Engineer: Which surface of the target, the bacterial UPF0235 protein GX659_03485, does our nanobody cover?

The target sequence: MDLNFRKTSDGIVLNCRVTPRAKKSAIKGERLGVLQVALNAPPVDGKANEELIRLLSKSTGIPKSRILIIKGLAGRDKSVLFQGVTEKDLVFK

The starting nanobody: QVQLVESGGGSVQAGGSLRLSCAASGRTSSIDNMAWFRQAPGKERENVAVIFLADGGTYYAESVKGRFTISRDNAKNTVYLQMNSLKPEDTAVYYCAAFGAGSFYSSGPDNTNYWGQGTQVTVSS

Co-folded model of the target and the binder:
Amino acid sequence: MDLNFRKTSDGIVLNCRVTPRAKKSAIKGERLGVLQVALNAPPVDGKANEELIRLLSKSTGIPKSRILIIKGLAGRDKSVLFQGVTEKDLVFK
Amino acid sequence: QVQLVESGGGSVQAGGSLRLSCAASGRTSSIDNMAWFRQAPGKERENVAVIFLADGGTYYAESVKGRFTISRDNAKNTVYLQMNSLKPEDTAVYYCAAFGAGSFYSSGPDNTNYWGQGTQVTVSS
Repeated sequence: MDLNFRKTSDGIVLNCRVTPRAKKSAIKGERLGVLQVALNAPPVDGKANEELIRLLSKSTGIPKSRILIIKGLAGRDKSVLFQGVTEKDLVFK
Repeated sequence: QVQLVESGGGSVQAGGSLRLSCAASGRTSSIDNMAWFRQAPGKERENVAVIFLADGGTYYAESVKGRFTISRDNAKNTVYLQMNSLKPEDTAVYYCAAFGAGSFYSSGPDNTNYWGQGTQVTVSS
């Protein structure tokens, strides 16, 4: 994938676009540097956000405690911090 | 299950300083990180700073790097945001947030995303 990563002093930030209410949570690929994510969760009261963190943790092997949504909490376009890792650690399987 | 109470907001002139405090109480043992977010009128809420409680690592938004410092006290239940060289653009409601490892989720009482009610910071030119 050709993802747009932003390197910070404490990790990596990437952008993603989420589609809630999917039948299965999955990484769908990339579009214009933005990770495309389907979530089996409703877009209410943080449930989609919690499912996003679960899926990203599962897909990368990075603990949930090191993954935080820093922008776009209420929207479908989100910025996500992965703390304590580099670009080579961000492999989506 | 976790309550967050912010304090320390107020009005200052540009170039001034403020120190925000966030006291956490309740079932705090499951919290992995604490953070400050802010929301200016007409804008979405955005992260300002994060402290990762396990290793003390920090993250800062680019707009505040070098001016703001997140820290915690030795008791681990209070975090601070030292805000120096304040600009009018820093005017916002500042929210304390806490996020736990159980943010892998479920509905109901196991919610591990907690927010304070916010404290107003106003920076006049």

Analyst: It covers a partly hydrophobic patch of strands, the adjoining loops and part of a helix. All structures and binding outcomes here are computed predictions, not laboratory measurements. Residues are numbered sequentially along each chain, without an antibody numbering scheme.

Engineer: The first trial combines p.Asp32Glu in CDR1, p.Tyr59Trp in CDR2 and p.Tyr105His in CDR3. What do the original residues touch?

Analyst: Asp32 rests on target Ser65 and Tyr105 on target Glu50, while Tyr59 hydrogen-bonds to the target's Arg6 and lies against its Thr8, Ile70 and Leu81. With the substitutions, predicted binding is much weaker, and no reliable pose emerges. Tryptophan may fit poorly, but the three effects cannot be separated.

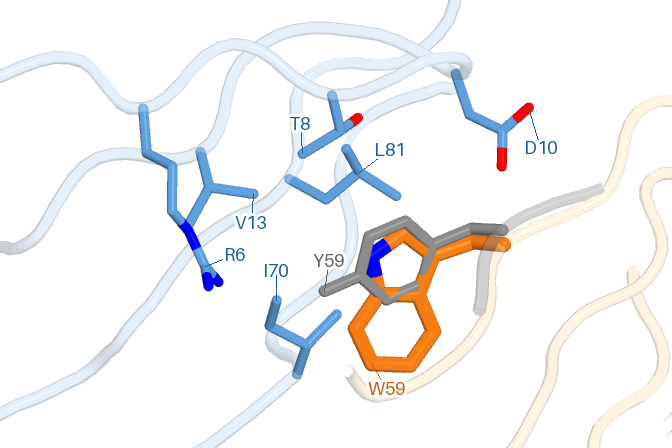
The p.Tyr59Trp site near Arg6, Thr8, Ile70 and Leu81, with the old side chain gray, the new one orange and target residues blue. Throughout, dashed lines are the polar contacts of just the one model drawn; the discussion ignores those that don't recur across predictions.

Engineer: What about p.Ser106Leu, in CDR3?

Analyst: Ser106 only grazes target Glu50. Predicted binding is weaker than for the starting design. Leucine brushes target Gly46 and Asn49, apparently finding little hydrophobic surface in this pose.

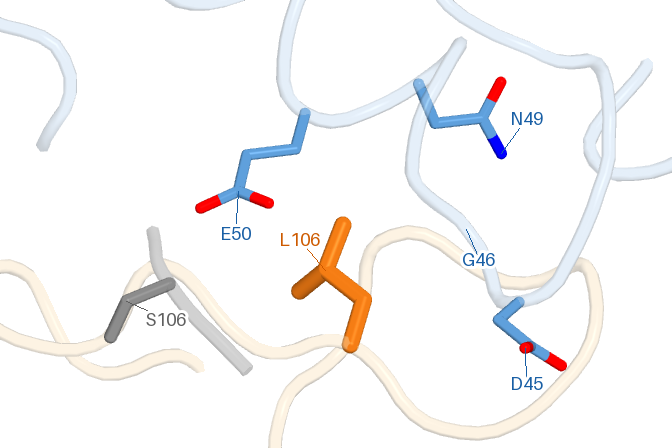
The p.Ser106Leu site near target Gly46, Asn49 and Glu50, with the old binder laid onto the new pose.

Engineer: And p.Tyr59Asn, replacing the ring that reaches target Arg6, Thr8, Ile70 and Leu81?

Analyst: That weakens predicted binding. Asparagine hydrogen-bonds to target Thr8 and still touches Leu81, but it seems too short to reach Arg6 and Ile70.

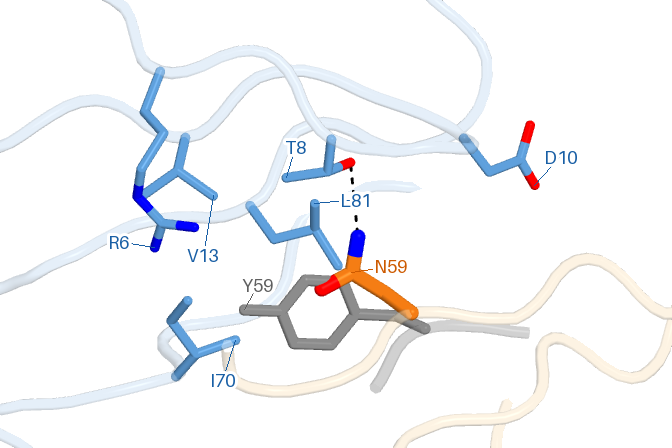
The p.Tyr59Asn site with target Arg6, Thr8, Ile70 and Leu81.

Engineer: How do p.Phe99Ile, p.Phe104Tyr and p.Ser106Leu fare together in CDR3?

Analyst: Phe99 sits on target Leu68, Phe104 has no steady partner, and Ser106 grazes target Glu50. Predicted binding is stronger, making this the best design so far. The pose shifts: Ile99 stays on target Leu68, joined by binder Phe52, while Tyr104 and Leu106 skim target Glu50 and Gly46, respectively. Since Leu106 alone was unfavorable, its effect may depend on its neighbors.

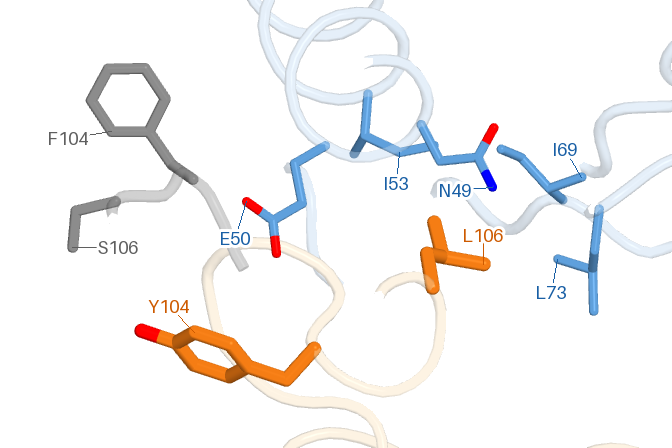
The p.Phe104Tyr and p.Ser106Leu sites near target Asn49, Glu50 and Ile53, with the old binder laid onto the new pose.

Engineer: On that design, what happens with p.Asn33Leu, p.Asp55Leu and p.Gly102Glu, one in each CDR?

Analyst: Asn33 hydrogen-bonds to the backbone of target Ser65, Asp55 hydrogen-bonds to target Gln83, and Gly102 lightly touches target Lys64. The variant has much weaker predicted binding. Leu33 skims target Ser65 and Leu68, Leu55 meets target Arg66, and Glu102 finds no steady partner. Binder Phe52 and Ile99 also leave target Leu68. Leucine side chains cannot hydrogen-bond, which probably contributes.

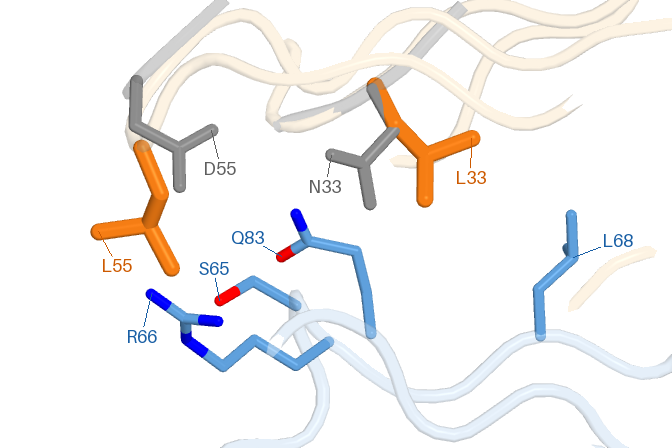
The p.Asn33Leu and p.Asp55Leu sites with target Ser65, Arg66, Leu68 and Gln83.

Engineer: What of p.Phe52Leu with p.Leu106Thr?

Analyst: Phe52, in CDR2, lies across target Leu68, Leu81 and Gln83, while Leu106 brushes target Gly46. Predicted binding becomes much weaker, with no dependable pose. Losing the broad ring is a plausible cause, though this pair does not isolate it.

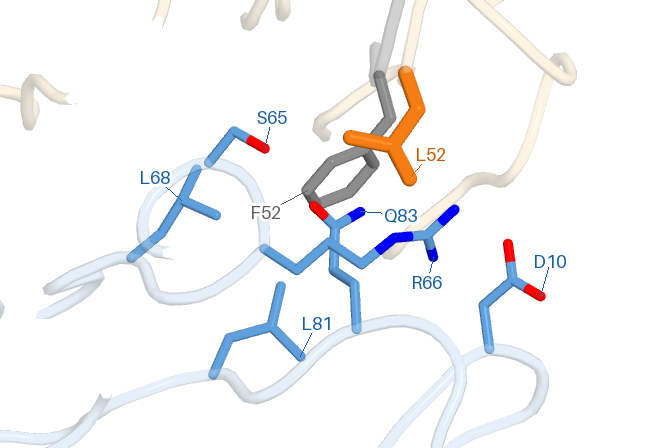
The p.Phe52Leu site with target Leu68, Leu81 and Gln83.

Engineer: And p.Ser103Asn with p.Gly108Leu, both in CDR3?

Analyst: Ser103 just reaches target Glu50, and Gly108 makes no lasting contact. The pair gives stronger predicted binding and joins the best design so far. Asn103 has no steady partner, but Leu108 rests on target Ala74, and binder Tyr105 settles against target Gly46 and Glu50. Better CDR3 packing may outweigh two apparent costs: binder Phe52 leaves target Leu68, and binder Asp55 nears the similarly charged target Asp10.

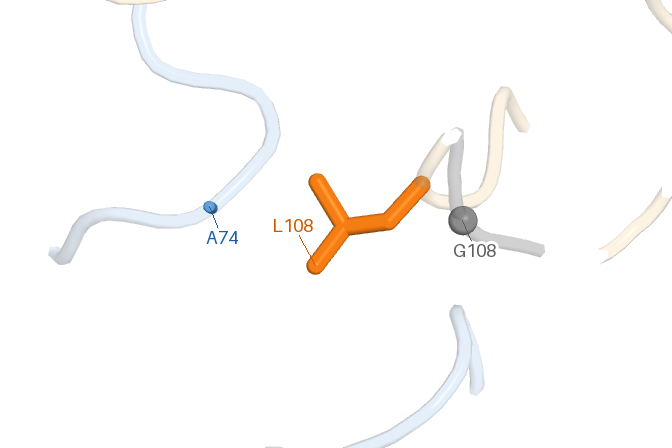
The p.Gly108Leu site with target Ala74.

Engineer: Suppose position 106 reverts, with p.Leu106Ser?

Analyst: By now Leu106 sits against target Leu68. Without it, predicted binding is much weaker. Serine only skims target Asp45 and Gly46. Binder Glu62 gains target Arg6 and binder Tyr104 gains target Glu50 and Ile53, but binder Asp32 and Asn33 lose target Ser65, and binder Asp55 loses its bond to target Gln83. Leucine seems valuable once the loop offers it a hydrophobic partner, which the starting pose did not.

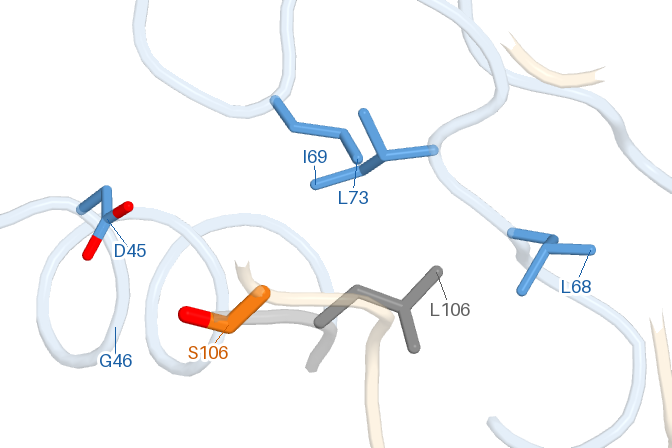
The p.Leu106Ser site with target Asp45, Gly46 and Leu68.

Engineer: How about p.Phe52His and p.Tyr104Thr?

Analyst: Phe52 covers target Leu81 and Gln83, and Tyr104 lies on target Lys64 and Ser65. Weaker predicted binding follows. His52 trades target Leu81 for Arg66, Thr104 has no steady contact, and binder Tyr105 leaves target Gly46 and Glu50. Target Gln83 now bonds to binder Asn33 instead of Asp55, which forms a salt bridge with target Arg66. These polar gains apparently do not repay the lost packing.

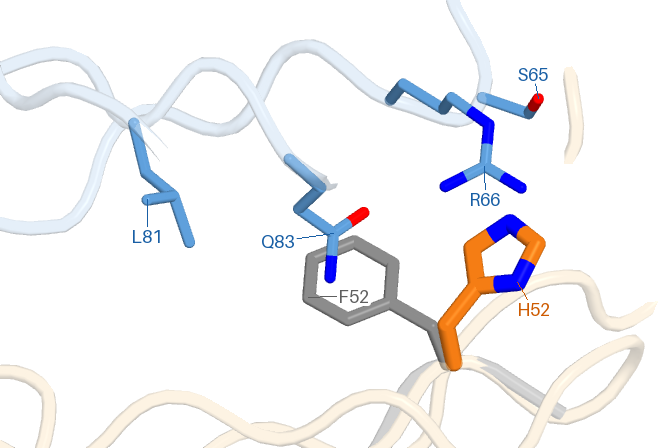
The p.Phe52His site with target Arg66, Leu81 and Gln83.

Engineer: What does p.Tyr59Glu do alongside p.Ser107Ala in CDR3?

Analyst: Tyr59 bonds to target Arg6 and covers Thr8, Val13, Ile70 and Leu81, whereas Ser107 grazes target Asp45 and Gly46. Predicted binding is far weaker, and the pose is uncertain. A charge probably suits that largely hydrophobic patch poorly, although the alanine may contribute.

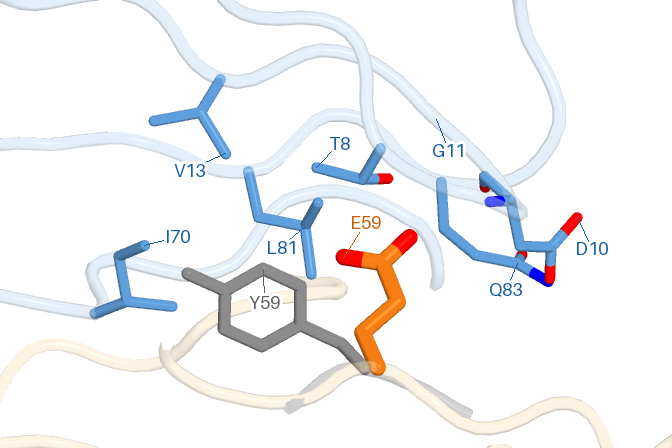
The p.Tyr59Glu site near target Thr8, Val13, Ile70 and Leu81, with the variant laid onto the earlier design's pose.

Engineer: And p.Phe52Leu by itself, where the ring covers target Leu81 and Gln83?

Analyst: Alone, it makes predicted binding much weaker. Leu52 only brushes target Ser65 and Gln83. Binder Asp55 moves away from target Asp10 and Gln83, and binder Tyr105 from target Gly46. Hydrophobicity seems insufficient here without the ring's shape and reach.

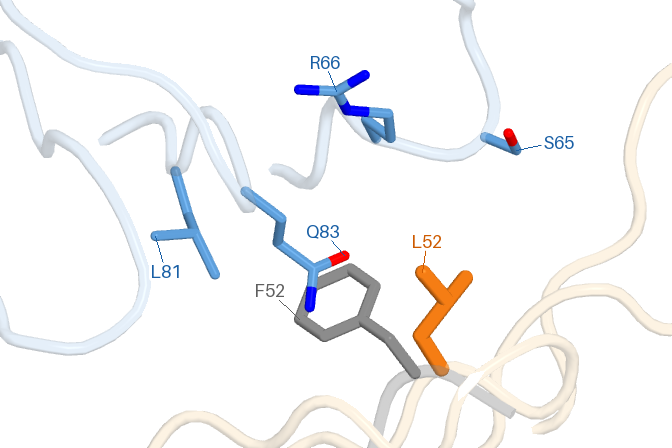
The p.Phe52Leu site with target Ser65, Leu81 and Gln83.

Engineer: What about p.Asp55Glu, in CDR2?

Analyst: Asp55 hydrogen-bonds to target Gln83 while lying near the negative target Asp10. The substitution leaves predicted binding much weaker. Glu55 rests on target Arg66 instead, and binder Leu106 loses target Leu68. The charge is unchanged, so the extra length probably spoils the hydrogen-bond geometry.

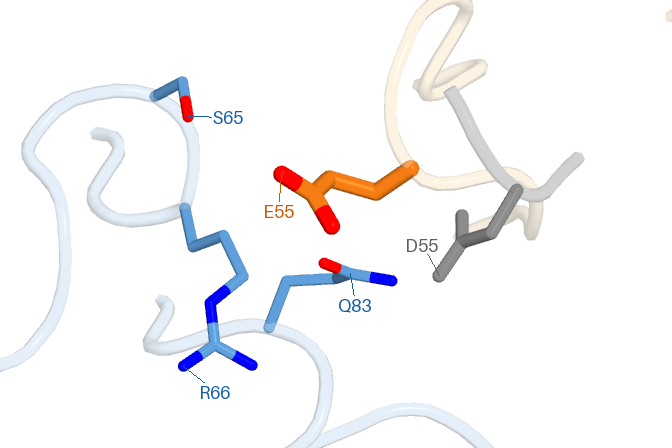
The p.Asp55Glu site with target Ser65, Arg66 and Gln83.

Engineer: And p.Tyr59Ser, given that tyrosine bonds to target Arg6 and covers the patch around Ile70 and Leu81?

Analyst: Much weaker predicted binding results, without a trustworthy pose. Serine keeps a hydroxyl, but presumably can neither reach the arginine nor cover the patch.

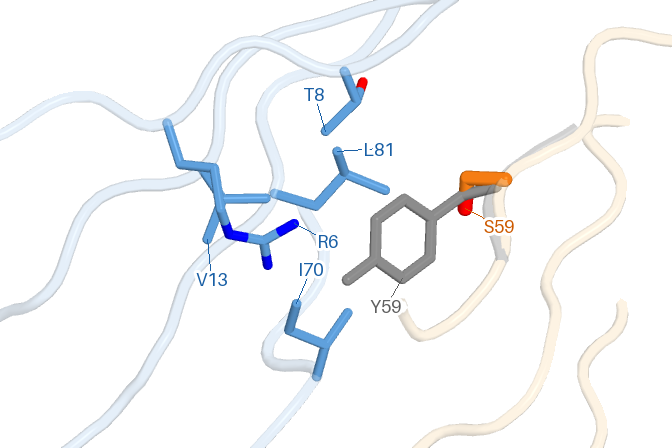
The p.Tyr59Ser site near target Arg6, Ile70 and Leu81, with the variant laid onto the earlier design's pose.

Engineer: What comes of p.Asn33Gln with p.Tyr105Phe?

Analyst: Asn33 bonds to the backbone of target Ser65, and Tyr105 lies against target Gly46, Asn49 and Glu50. Together the substitutions make predicted binding far weaker, and no convincing pose appears. The longer amide might miss its bond, or phenylalanine might suit the polar surface poorly; the cause is unresolved.

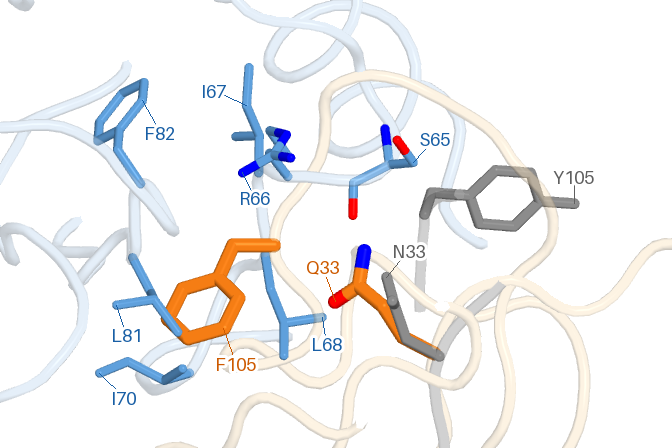
The p.Tyr105Phe and p.Asn33Gln sites with target Ser65, Arg66, Leu68 and Ile70, the variant laid onto the earlier design's pose.

Engineer: How about p.Gly57Gln, p.Tyr59His and p.Tyr104Ile?

Analyst: Gly57, in CDR2, skims target Asp10 and Gln83. Tyr59 holds target Arg6 and the hydrophobic patch, and Tyr104 rests on target Lys64 and Ser65. Predicted binding is much weaker. In a shifted pose, Gln57 bonds to target Gln83 in place of binder Asp55, His59 bonds to target Asp10 and retains Leu81, and Ile104 grazes target Glu50. Binder Phe52 swaps target Leu81 for Leu68. The new bonds seemingly cannot replace the tyrosines' contacts.

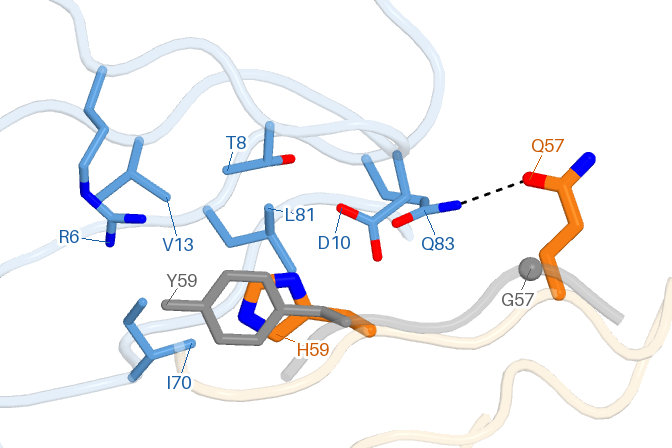
The p.Tyr59His and p.Gly57Gln sites with target Arg6, Asp10, Leu81 and Gln83.

Engineer: What does p.Tyr105Gly do?

Analyst: It removes the ring lying against target Gly46, Asn49 and Glu50. Predicted binding is stronger, and this becomes the best design so far. Gly105 hydrogen-bonds through its backbone to target Asn49 and Glu50, while binder Tyr104 gains a backbone bond to that glutamate and contact with target Ile53. Glycine probably lets the loop approach the helix more closely.

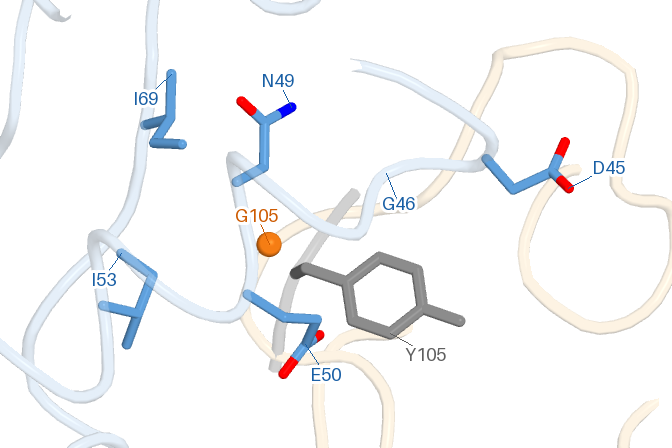
The p.Tyr105Gly site with target Gly46, Asn49, Glu50 and Ile53.

Engineer: Which design is best overall?

Analyst: That one, with a confidently modelled interface and much stronger predicted binding than the start. It carries p.Phe99Ile, p.Ser103Asn, p.Phe104Tyr, p.Tyr105Gly, p.Ser106Leu and p.Gly108Leu, all in CDR3.

Its sequence: QVQLVESGGGSVQAGGSLRLSCAASGRTSSIDNMAWFRQAPGKERENVAVIFLADGGTYYAESVKGRFTISRDNAKNTVYLQMNSLKPEDTAVYYCAAIGAGNYGLSLPDNTNYWGQGTQVTVSS

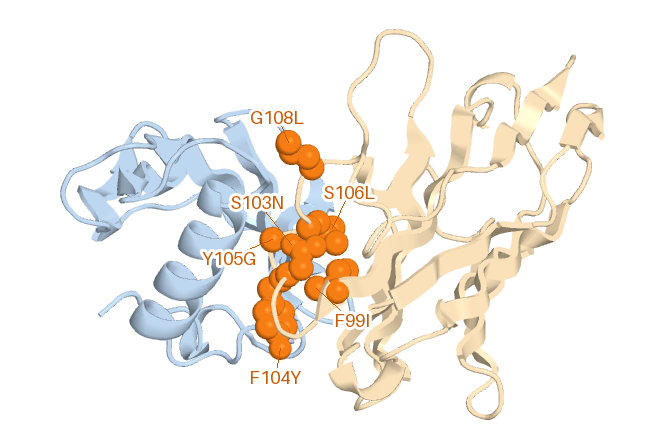
The whole final complex, with the target pale blue, the binder pale orange and side chains that differ from the start as orange spheres.

Engineer: So what does this target want from a binder?

Analyst: On the target's strands, the predictions favor aromatic coverage: binder Tyr59 over Thr8, Ile70 and Leu81, bonding to Arg6, and binder Phe52 over Leu81 and Gln83. Short polar residues suit the margins, with binder Asp55 bonding to target Gln83 and, less directly tested, binder Asn33 to target Ser65.

In CDR3 they favor Gly105, whose backbone meets target Asn49 and Glu50, and Leu106 where it has a hydrophobic partner, ultimately target Leu73. Binder Ile99 on target Leu68, Tyr104 on target Ile53 and Leu108 on target Asp45 add packing, though none is tested alone. The unvaried framework contributes too: Asn47 pairs backbones with target Ile70, Phe37 and Trp115 cover target Leu73, and Glu62 forms a salt bridge with target Arg6.

The predictions argue against shrinking the rings at binder positions 52 and 59, lengthening Asp55, keeping a bulky side chain at 105, or trading established packing for scattered new hydrogen bonds.